The surface the binder covers on this acyltransferase from Curtobacterium is built from two neighbouring β-strands and the loops around them. The strands offer exposed backbone and a few greasy side chains, while the loops add small residues and some positive charge. The binder is a 67-residue minibinder that lays strands of its own alongside. Every structure and every outcome here is a computer prediction, not a measurement, and only experiments could show whether any of these designs binds.

Target sequence: MINAHVTIAGRATLTVGARTFLNEGIYLDLSEQITIGKDCAIGHQVLFTTATHQLAKAGRRAGPAVVRPIVVGDGTWIGSRATILPGVRIGSGSVVGAGAVVTSDIPNNSVYAGVPARLIRALDTDLEPETETRA

Starting binder: MIERISFSLPEEGNVVWIIDLSSFRETEDGAYFIVTRIDLDDPSRRERYVVRFDADGNQTALERISR

The two are predicted to dock like this:
Amino acid sequence: MINAHVTIAGRATLTVGARTFLNEGIYLDLSEQITIGKDCAIGHQVLFTTATHQLAKAGRRAGPAVVRPIVVGDGTWIGSRATILPGVRIGSGSVVGAGAVVTSDIPNNSVYAGVPARLIRALDTDLEPETETRA
Amino acid sequence: MIERISFSLPEEGNVVWIIDLSSFRETEDGAYFIVTRIDLDDPSRRERYVVRFDADGNQTALERISR
């Protein structure tokens, strides 16, 4: 197996559940805590960012620093080079497309992708698809 | 078998830590892995540490082992 190196900065707590796979080059900004559930697959070079700035006036747009935690639910697959922004909660059994920038919460059993990440489709393990039926 | 691990690493100015995930080993009484501390103000200085966990996955130690 290729050795996987994961970089950590900051002093907040990292929690990782059993059987979760962390690939090479992941960066964890632990200015605030990050919790990754069990049975997740986290792709190469995924960036978890827990720190940002409040938007300020044009003289200096990066205002005071803020930190917000990140949570990834069990069984979720995050594609390579995705970026997860501060405060994002990703539900269980979801998929984040490679290269996506996740700016808002992702529900359970959903595929999100793109920049910014948007819903591609629901996955059917917990909910039936809305019928288009068919009526 | 450990259901999760939970840990934090000290913040000492301009420092990052690199986890060597290939070093992860479950033991009879817990688990451990190797981390490297890199001082970004003097990156030629690298220090290796062991992070140890009890059987519940809670951090019990952070011990320097080499430079």

The target strands run through Val6 to Ala9 and Leu14 to Gly17. In the starting model, the binder's first strand pairs with the second of these through backbone hydrogen bonds from Ile5 and Phe7, and its second strand pairs with the first through Trp17 and Ile19. Each trial below changes two binder residues in the best design so far, called the reference.

### Trial 1: positions 6 and 21

The substitutions are Ser6 to Ile and Leu21 to Tyr. Ser6, on the binder's first strand, hydrogen-bonds to target Thr15 and rests against it. Leu21, in a loop, makes a backbone hydrogen bond with target Ala4 and touches Ala4, Val6 and Leu22.

The variant ranks worse, and the reference stays. The model gives no trustworthy placement for either new residue. One likely factor is that Ile has no polar group with which to replace the serine's bond to Thr15.

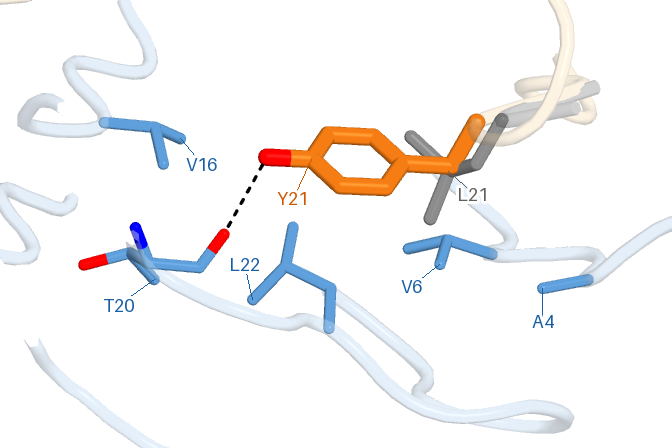
Leu21 to Tyr, with the old side chain in gray, the new one in orange and target residues Ala4, Val6, Val16, Thr20 and Leu22 in blue. Here and below, any dashes link polar atoms that lie close in one sampled model; some don't hold up in repeat predictions, and the text doesn't count them.

### Trial 2: positions 6 and 7

Here Ser6 becomes Phe and Phe7 becomes His. Ser6 has the Thr15 contacts just described. Phe7, next along the strand, sits against target Ile8 and Leu14 and shares a backbone hydrogen bond with Leu14.

Predicted affinity falls by a large margin, so neither substitution is kept. The interface is not modelled reliably enough to list new contacts. Histidine is more polar than phenylalanine, which probably suits the greasy pair Ile8 and Leu14 less well.

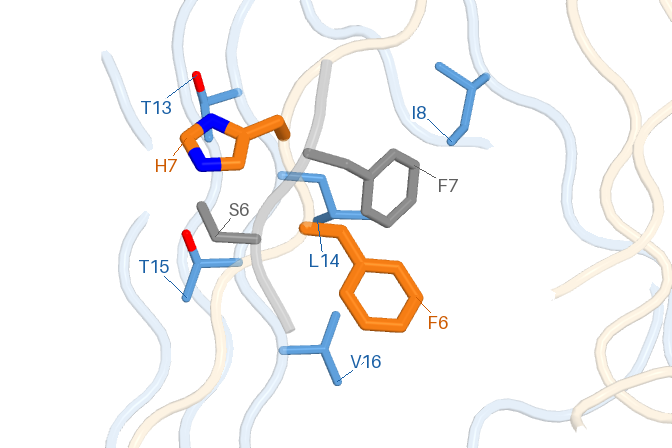
Ser6 to Phe and Phe7 to His, laid onto the earlier design's pose, near target Ile8, Thr13, Leu14, Thr15 and Val16.

### Trial 3: positions 3 and 19

Glu3 to Met is paired with Ile19 to Leu. Glu3, in the loop before the first strand, makes a backbone hydrogen bond with target Ala18. Ile19, on the second strand, makes one with target Val6 and rests its side chain on Ile8.

This scores far below the reference, which is unchanged. No dependable contacts emerge for Met3 or Leu19, so the model does not say which substitution matters, or why.

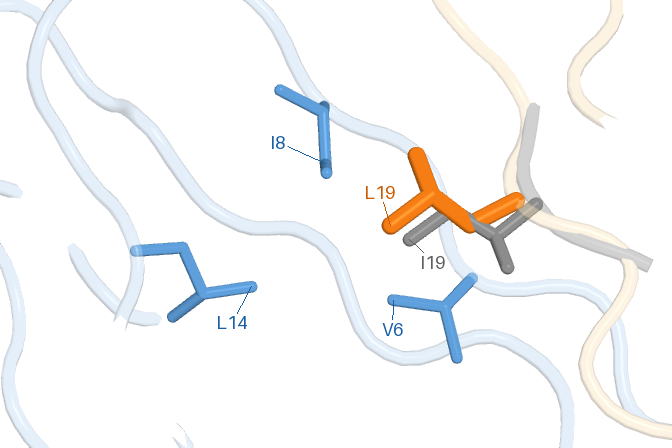
Ile19 to Leu, laid onto the earlier design's pose, near target Val6, Ile8 and Leu14.

### Trial 4: positions 2 and 3

Two neighbours in the opening loop change: Ile2 to Val and Glu3 to Val. Ile2 only grazes target Ala18, while Glu3 holds the same residue through its backbone.

The pair ranks far worse and is dropped. Again the predicted pose is too uncertain to read. Ile to Val is a small trim, whereas Glu to Val removes a negative charge, but the contacts do not show that this charge is the cause.

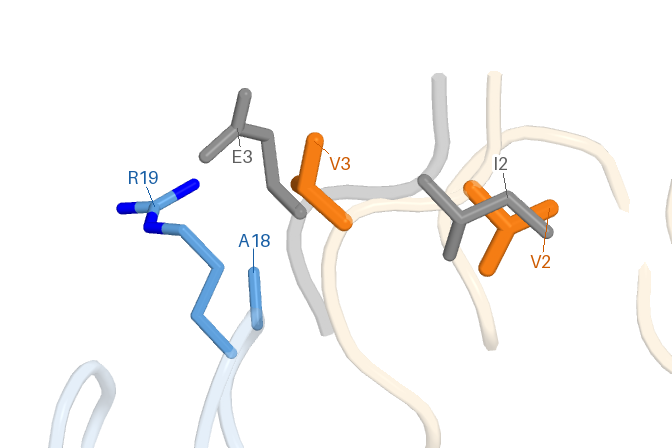
Ile2 to Val and Glu3 to Val, near target Ala18 and Arg19.

### Trial 5: positions 5 and 19

Ile5 and Ile19 both become Val. Ile5 is on the first strand, with a backbone hydrogen bond to target Val16. Ile19 is on the second, bonded through its backbone to Val6 and touching Ile8.

The result is level with the reference, which therefore stays as it is. Every listed contact survives: Val5 still pairs with Val16, and Val19 still pairs with Val6 and meets Ile8. Valine is only slightly smaller than isoleucine and just as greasy, which probably explains the tie.

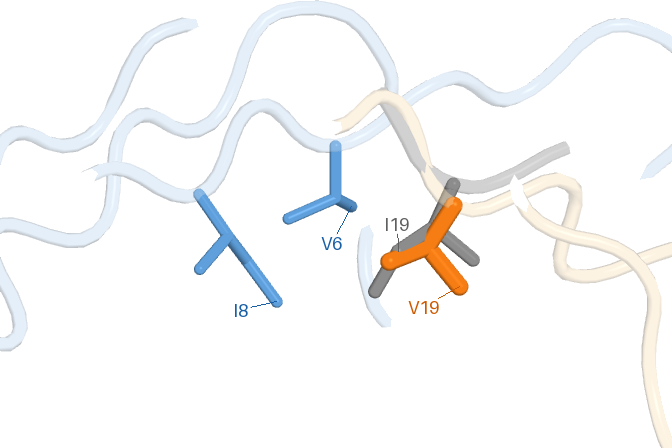
Ile19 to Val, near target Val6 and Ile8.

### Trial 6: positions 8 and 21

This trial combines Ser8 to Val with Leu21 to Ala. Ser8, in the loop after the first strand, lightly meets target Arg11, Ala12 and Thr13. Leu21 makes its backbone bond with Ala4 and touches Ala4, Val6 and Leu22.

The variant scores below the reference and is set aside. Its contacts cannot be assigned with confidence. Alanine is much smaller than leucine, so it likely gives up some of the surface Leu21 covered, though Val8 may contribute too.

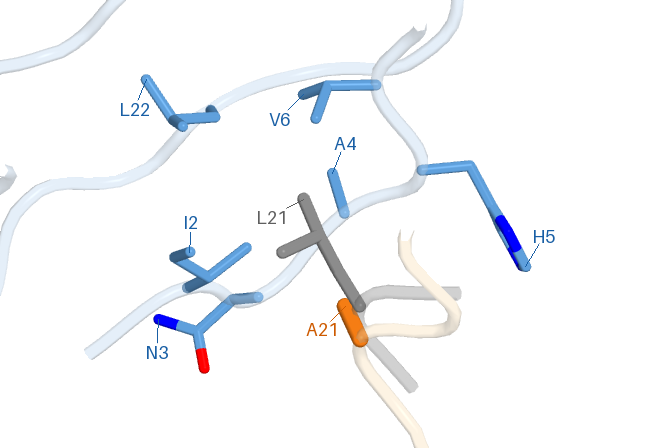
Leu21 to Ala, near target Ile2, Asn3, Ala4, His5, Val6 and Leu22.

### Trial 7: positions 4 and 7

Arg4 to Ile joins Phe7 to Glu, both on the first strand. Arg4 lies loosely along target Thr15 to Ala18. Phe7 fills its place against Ile8 and Leu14.

Predicted affinity drops steeply, and the reference is retained. The modelled interface is no longer dependable. A negative charge in place of an aromatic ring is a poor match for two greasy target residues, which is a plausible reason, although Ile4 changed at the same time.

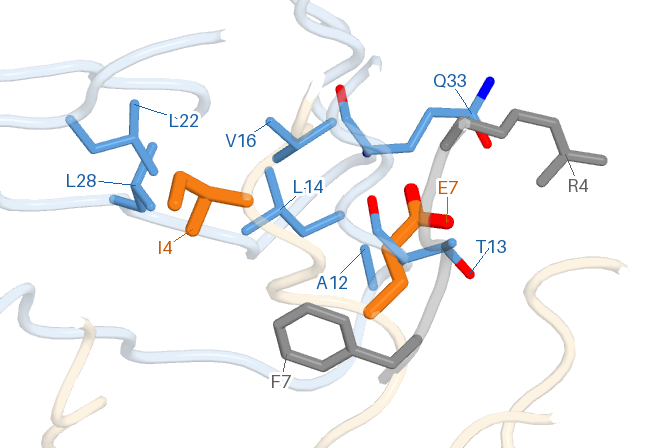
Arg4 to Ile and Phe7 to Glu, laid onto the earlier design's pose, near target Ala12, Thr13, Leu14, Val16, Leu22, Leu28 and Gln33.

### Trial 8: positions 9 and 19

Leu9 to Lys comes with a second appearance of Ile19 to Leu. Leu9, in the loop after the first strand, leans on target Ile8, the same residue that Ile19 touches from the second strand.

The design ranks far worse, and nothing carries forward. Neither new side chain is placed with certainty. Lysine's charge is probably unwelcome beside Ile8, but the shared substitution at position 19 leaves the blame open.

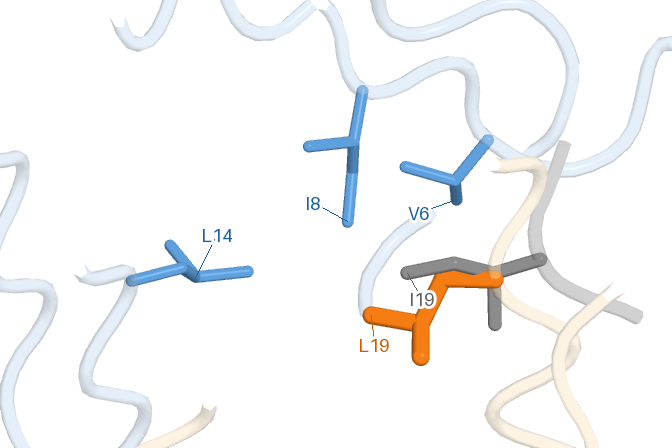
Ile19 to Leu, near target Val6, Ile8 and Leu14.

### Trial 9: positions 7 and 9

Phe7 becomes Leu and Leu9 becomes Thr. Both original side chains rest on target Ile8, and Phe7 also reaches Leu14.

Again the score lands far below the reference, which holds its place. The new contacts are unresolved. Leu7 stays greasy but lacks the aromatic ring, and Thr9 is smaller and more polar than leucine, so the pair likely covers Ile8 less well.

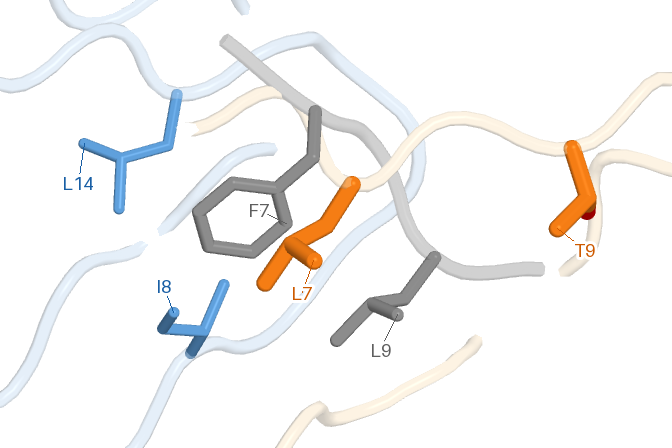
Phe7 to Leu and Leu9 to Thr, near target Ile8 and Leu14.

### Trial 10: positions 7 and 10

Phe7 to Trp is tried with Pro10 to Ala. Phe7 has its usual contacts with Ile8 and Leu14. Pro10, in the loop, has no lasting contact with the target.

This variant ranks far worse, leaving the reference alone. The model offers no firm pose to compare. Tryptophan is aromatic but larger than phenylalanine, so it may be too big for this spot; the loss of Pro10 could also play a part.

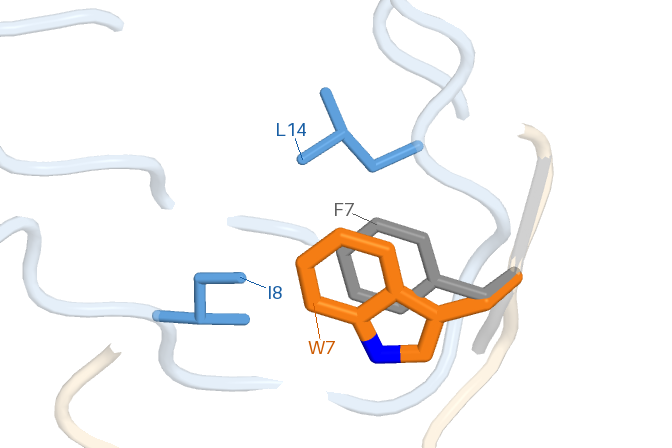
Phe7 to Trp, near target Ile8 and Leu14.

### Trial 11: positions 21 and 22

Leu21 to Gln and Ser22 to Tyr alter two adjacent loop residues. Leu21 has its backbone bond with Ala4 and its contacts with Ala4, Val6 and Leu22. Ser22 does little more than brush target Asn3.

The pair ranks better, and both substitutions enter the reference. Gln21 now touches Phe21 and Leu22 on the target, and its side chain hydrogen-bonds to the backbone of Leu22, while the bond with Ala4 is lost. Tyr22 covers Ile2, Ala4 and Phe21. The larger, aromatic Tyr22 probably helps by burying more surface than serine could, but the two effects are not separated.

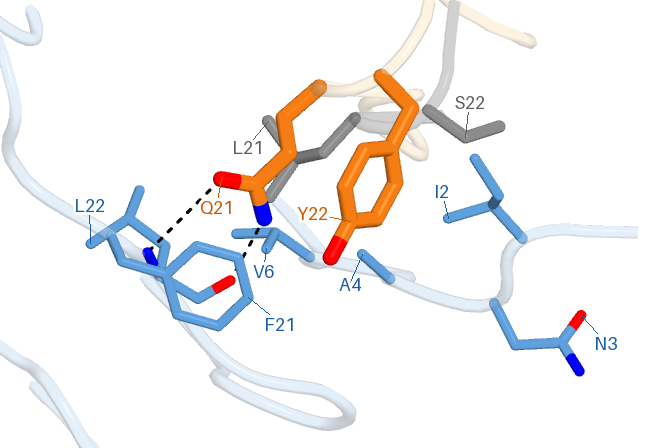
Leu21 to Gln and Ser22 to Tyr, near target Ile2, Asn3, Ala4, Val6, Phe21 and Leu22.

### Trial 12: positions 6 and 11

On the updated reference, Ser6 becomes Thr and Glu11 becomes Asn. Ser6 still bonds to and touches Thr15. Glu11, in the loop after the first strand, lies against target Gly10 and Arg11.

The variant scores below the reference and is not adopted. Yet Thr6 keeps the hydrogen bond to Thr15, Asn11 keeps both its neighbours, and binder Ser8 gains a contact with Thr13. Asn11 does lack glutamate's negative charge near Arg11, but the contacts alone do not account for the lower rank.

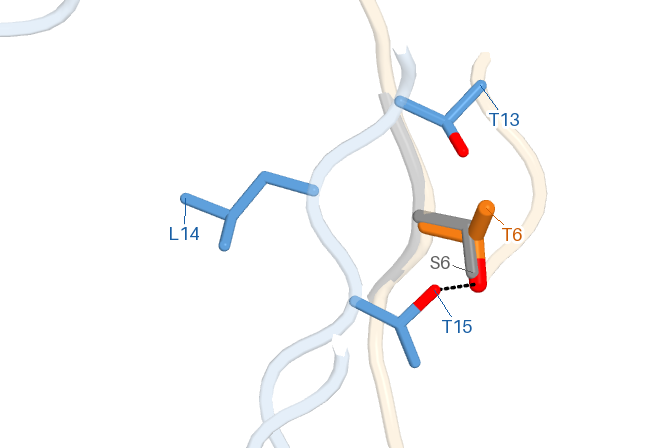
Ser6 to Thr, near target Thr13, Leu14 and Thr15.

### Trial 13: positions 4 and 19

Arg4 to Tyr is combined with Ile19 to Leu. Arg4 now rests on target Thr15. Ile19 makes its backbone bond with Val6 and touches Val6 and Ile8.

Predicted affinity rises, and both substitutions join the reference. Tyr4 reaches Thr15, Gly17, Gly37 and Lys38, and binder Glu3 gains a salt bridge with Lys38. Leu19 keeps the bond and contact with Val6 but lets go of Ile8, and Ser6 loses its packing against Thr15 while keeping the hydrogen bond. The broad ring of Tyr4 is the likelier source of the gain, though no trial isolates it.

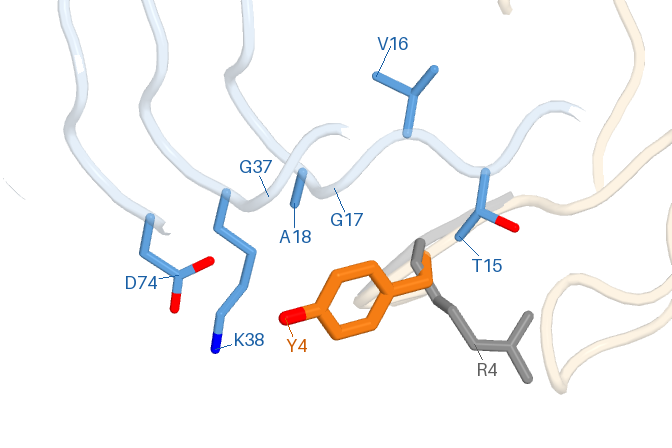
Arg4 to Tyr, near target Thr15, Val16, Gly17, Ala18, Gly37, Lys38 and Asp74.

### Trial 14: positions 6 and 11

Ser6 to Thr and Glu11 to Asn return together on the new reference. Ser6 holds its hydrogen bond to Thr15, and Glu11 now forms a salt bridge with target Arg11.

This time the outcome is a draw, so the reference stands. Thr6 preserves the bond to Thr15. Asn11 loses the salt bridge and touches Gly10 instead, and Gln21 no longer bonds to the backbone of Leu22. Threonine and serine both carry a hydroxyl, which likely explains why the Thr15 bond persists; why the lost contacts cost so little is unclear.

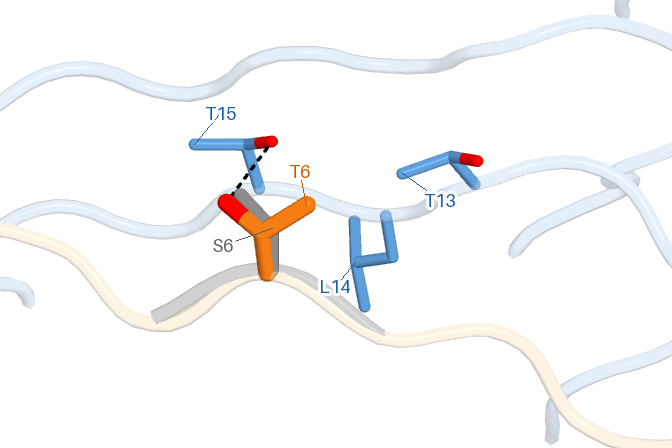
Ser6 to Thr, near target Thr13, Leu14 and Thr15.

### Trial 15: positions 11 and 40

Glu11 to Asn is now paired with Leu40 to Glu. Glu11 has its salt bridge with Arg11, while Leu40 sits in a loop with no steady contact to the target.

The two designs come out about even, and the reference is kept. Asn11 again trades Arg11 for Gly10, Glu40 stays clear of the target, and Tyr4 loses its touch on Gly37. Asparagine is neutral, so it cannot form the salt bridge, but the prediction shows no clear penalty.

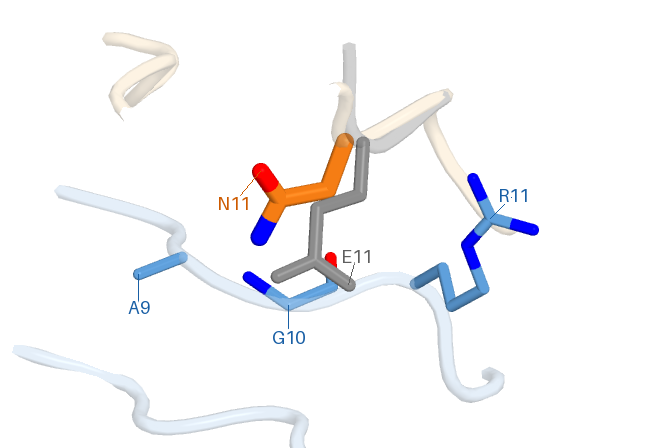
Glu11 to Asn, near target Ala9, Gly10 and Arg11.

### Trial 16: positions 11 and 64

Glu11 to Asn appears with Arg64 to Glu. Glu11 is as before, and Arg64 lies on the binder's fifth strand, without steady target contact.

Nothing much separates this variant from the reference, which remains in place. Asn11 meets Gly10 rather than Arg11, Glu64 makes no steady contact, and Tyr4 again lets go of Gly37. Reversing the charge at position 64 probably matters little because it is not at the interface.

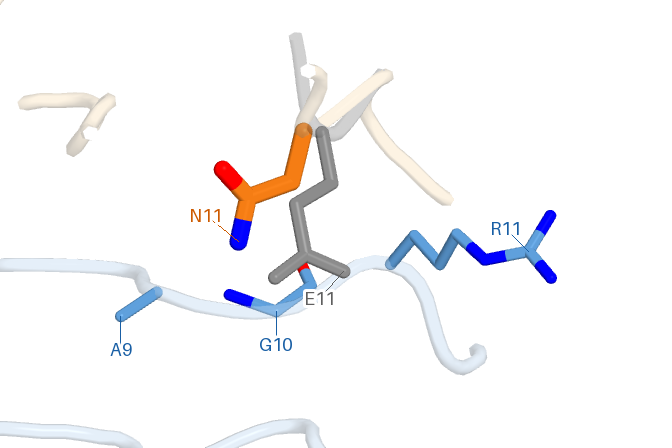
Glu11 to Asn, near target Ala9, Gly10 and Arg11.

### The final design

The best design is the reference set in trial 13: the starting binder with Arg4 to Tyr, Ile19 to Leu, Leu21 to Gln and Ser22 to Tyr. It ranks far better than the start.

Final binder: MIEYISFSLPEEGNVVWILDQYSFRETEDGAYFIVTRIDLDDPSRRERYVVRFDADGNQTALERISR

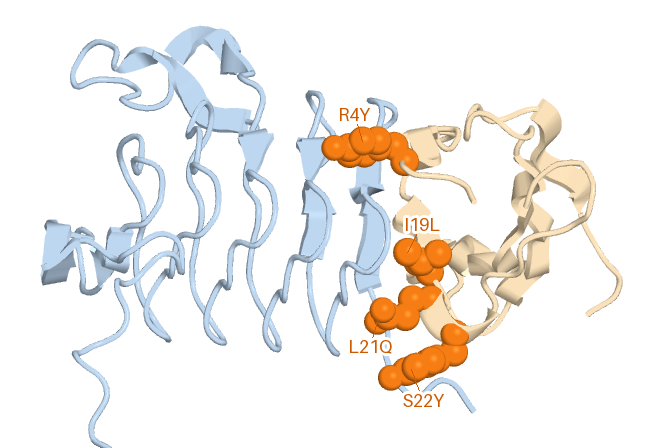
The whole final complex, with the target in pale blue, the binder in pale orange and the side chains that differ from the start as orange spheres.

### What this target wants from a binder

The predictions favor a binder that keeps its strand pairing and a greasy centre. Phe7 is the clearest position: His, Glu, Leu and Trp all came with large losses, each alongside another substitution, so the safest choice against Ile8 and Leu14 is to leave phenylalanine alone. Leu9 also appears to want a greasy side chain, since the trials with Lys or Thr did badly, again in company.

Positions 5 and 19 need greasy, mid-sized residues. Valine serves at both, while Leu19 appears in two poor pairs and one good one, so its own effect is uncertain. At position 6, a small residue with a hydroxyl keeps the bond to Thr15; the pairs with Ile or Phe there fared worse.

At the edges, aromatic residues look useful: Tyr4 over Thr15, Gly17 and Lys38, and Tyr22 over Ala4 and Phe21. Gln21 goes well with Tyr22, whereas Tyr or Ala at position 21 came with losses in other pairs. Glu3 is worth keeping, because both pairs that replaced it fell far behind and it faces Lys38 in the final model. Glu11 can pair with Arg11, but Asn is roughly as good in the final setting.

What to avoid, on this evidence, is charge or extra polarity against Ile8 and Leu14, and altering Phe7 even for another greasy residue.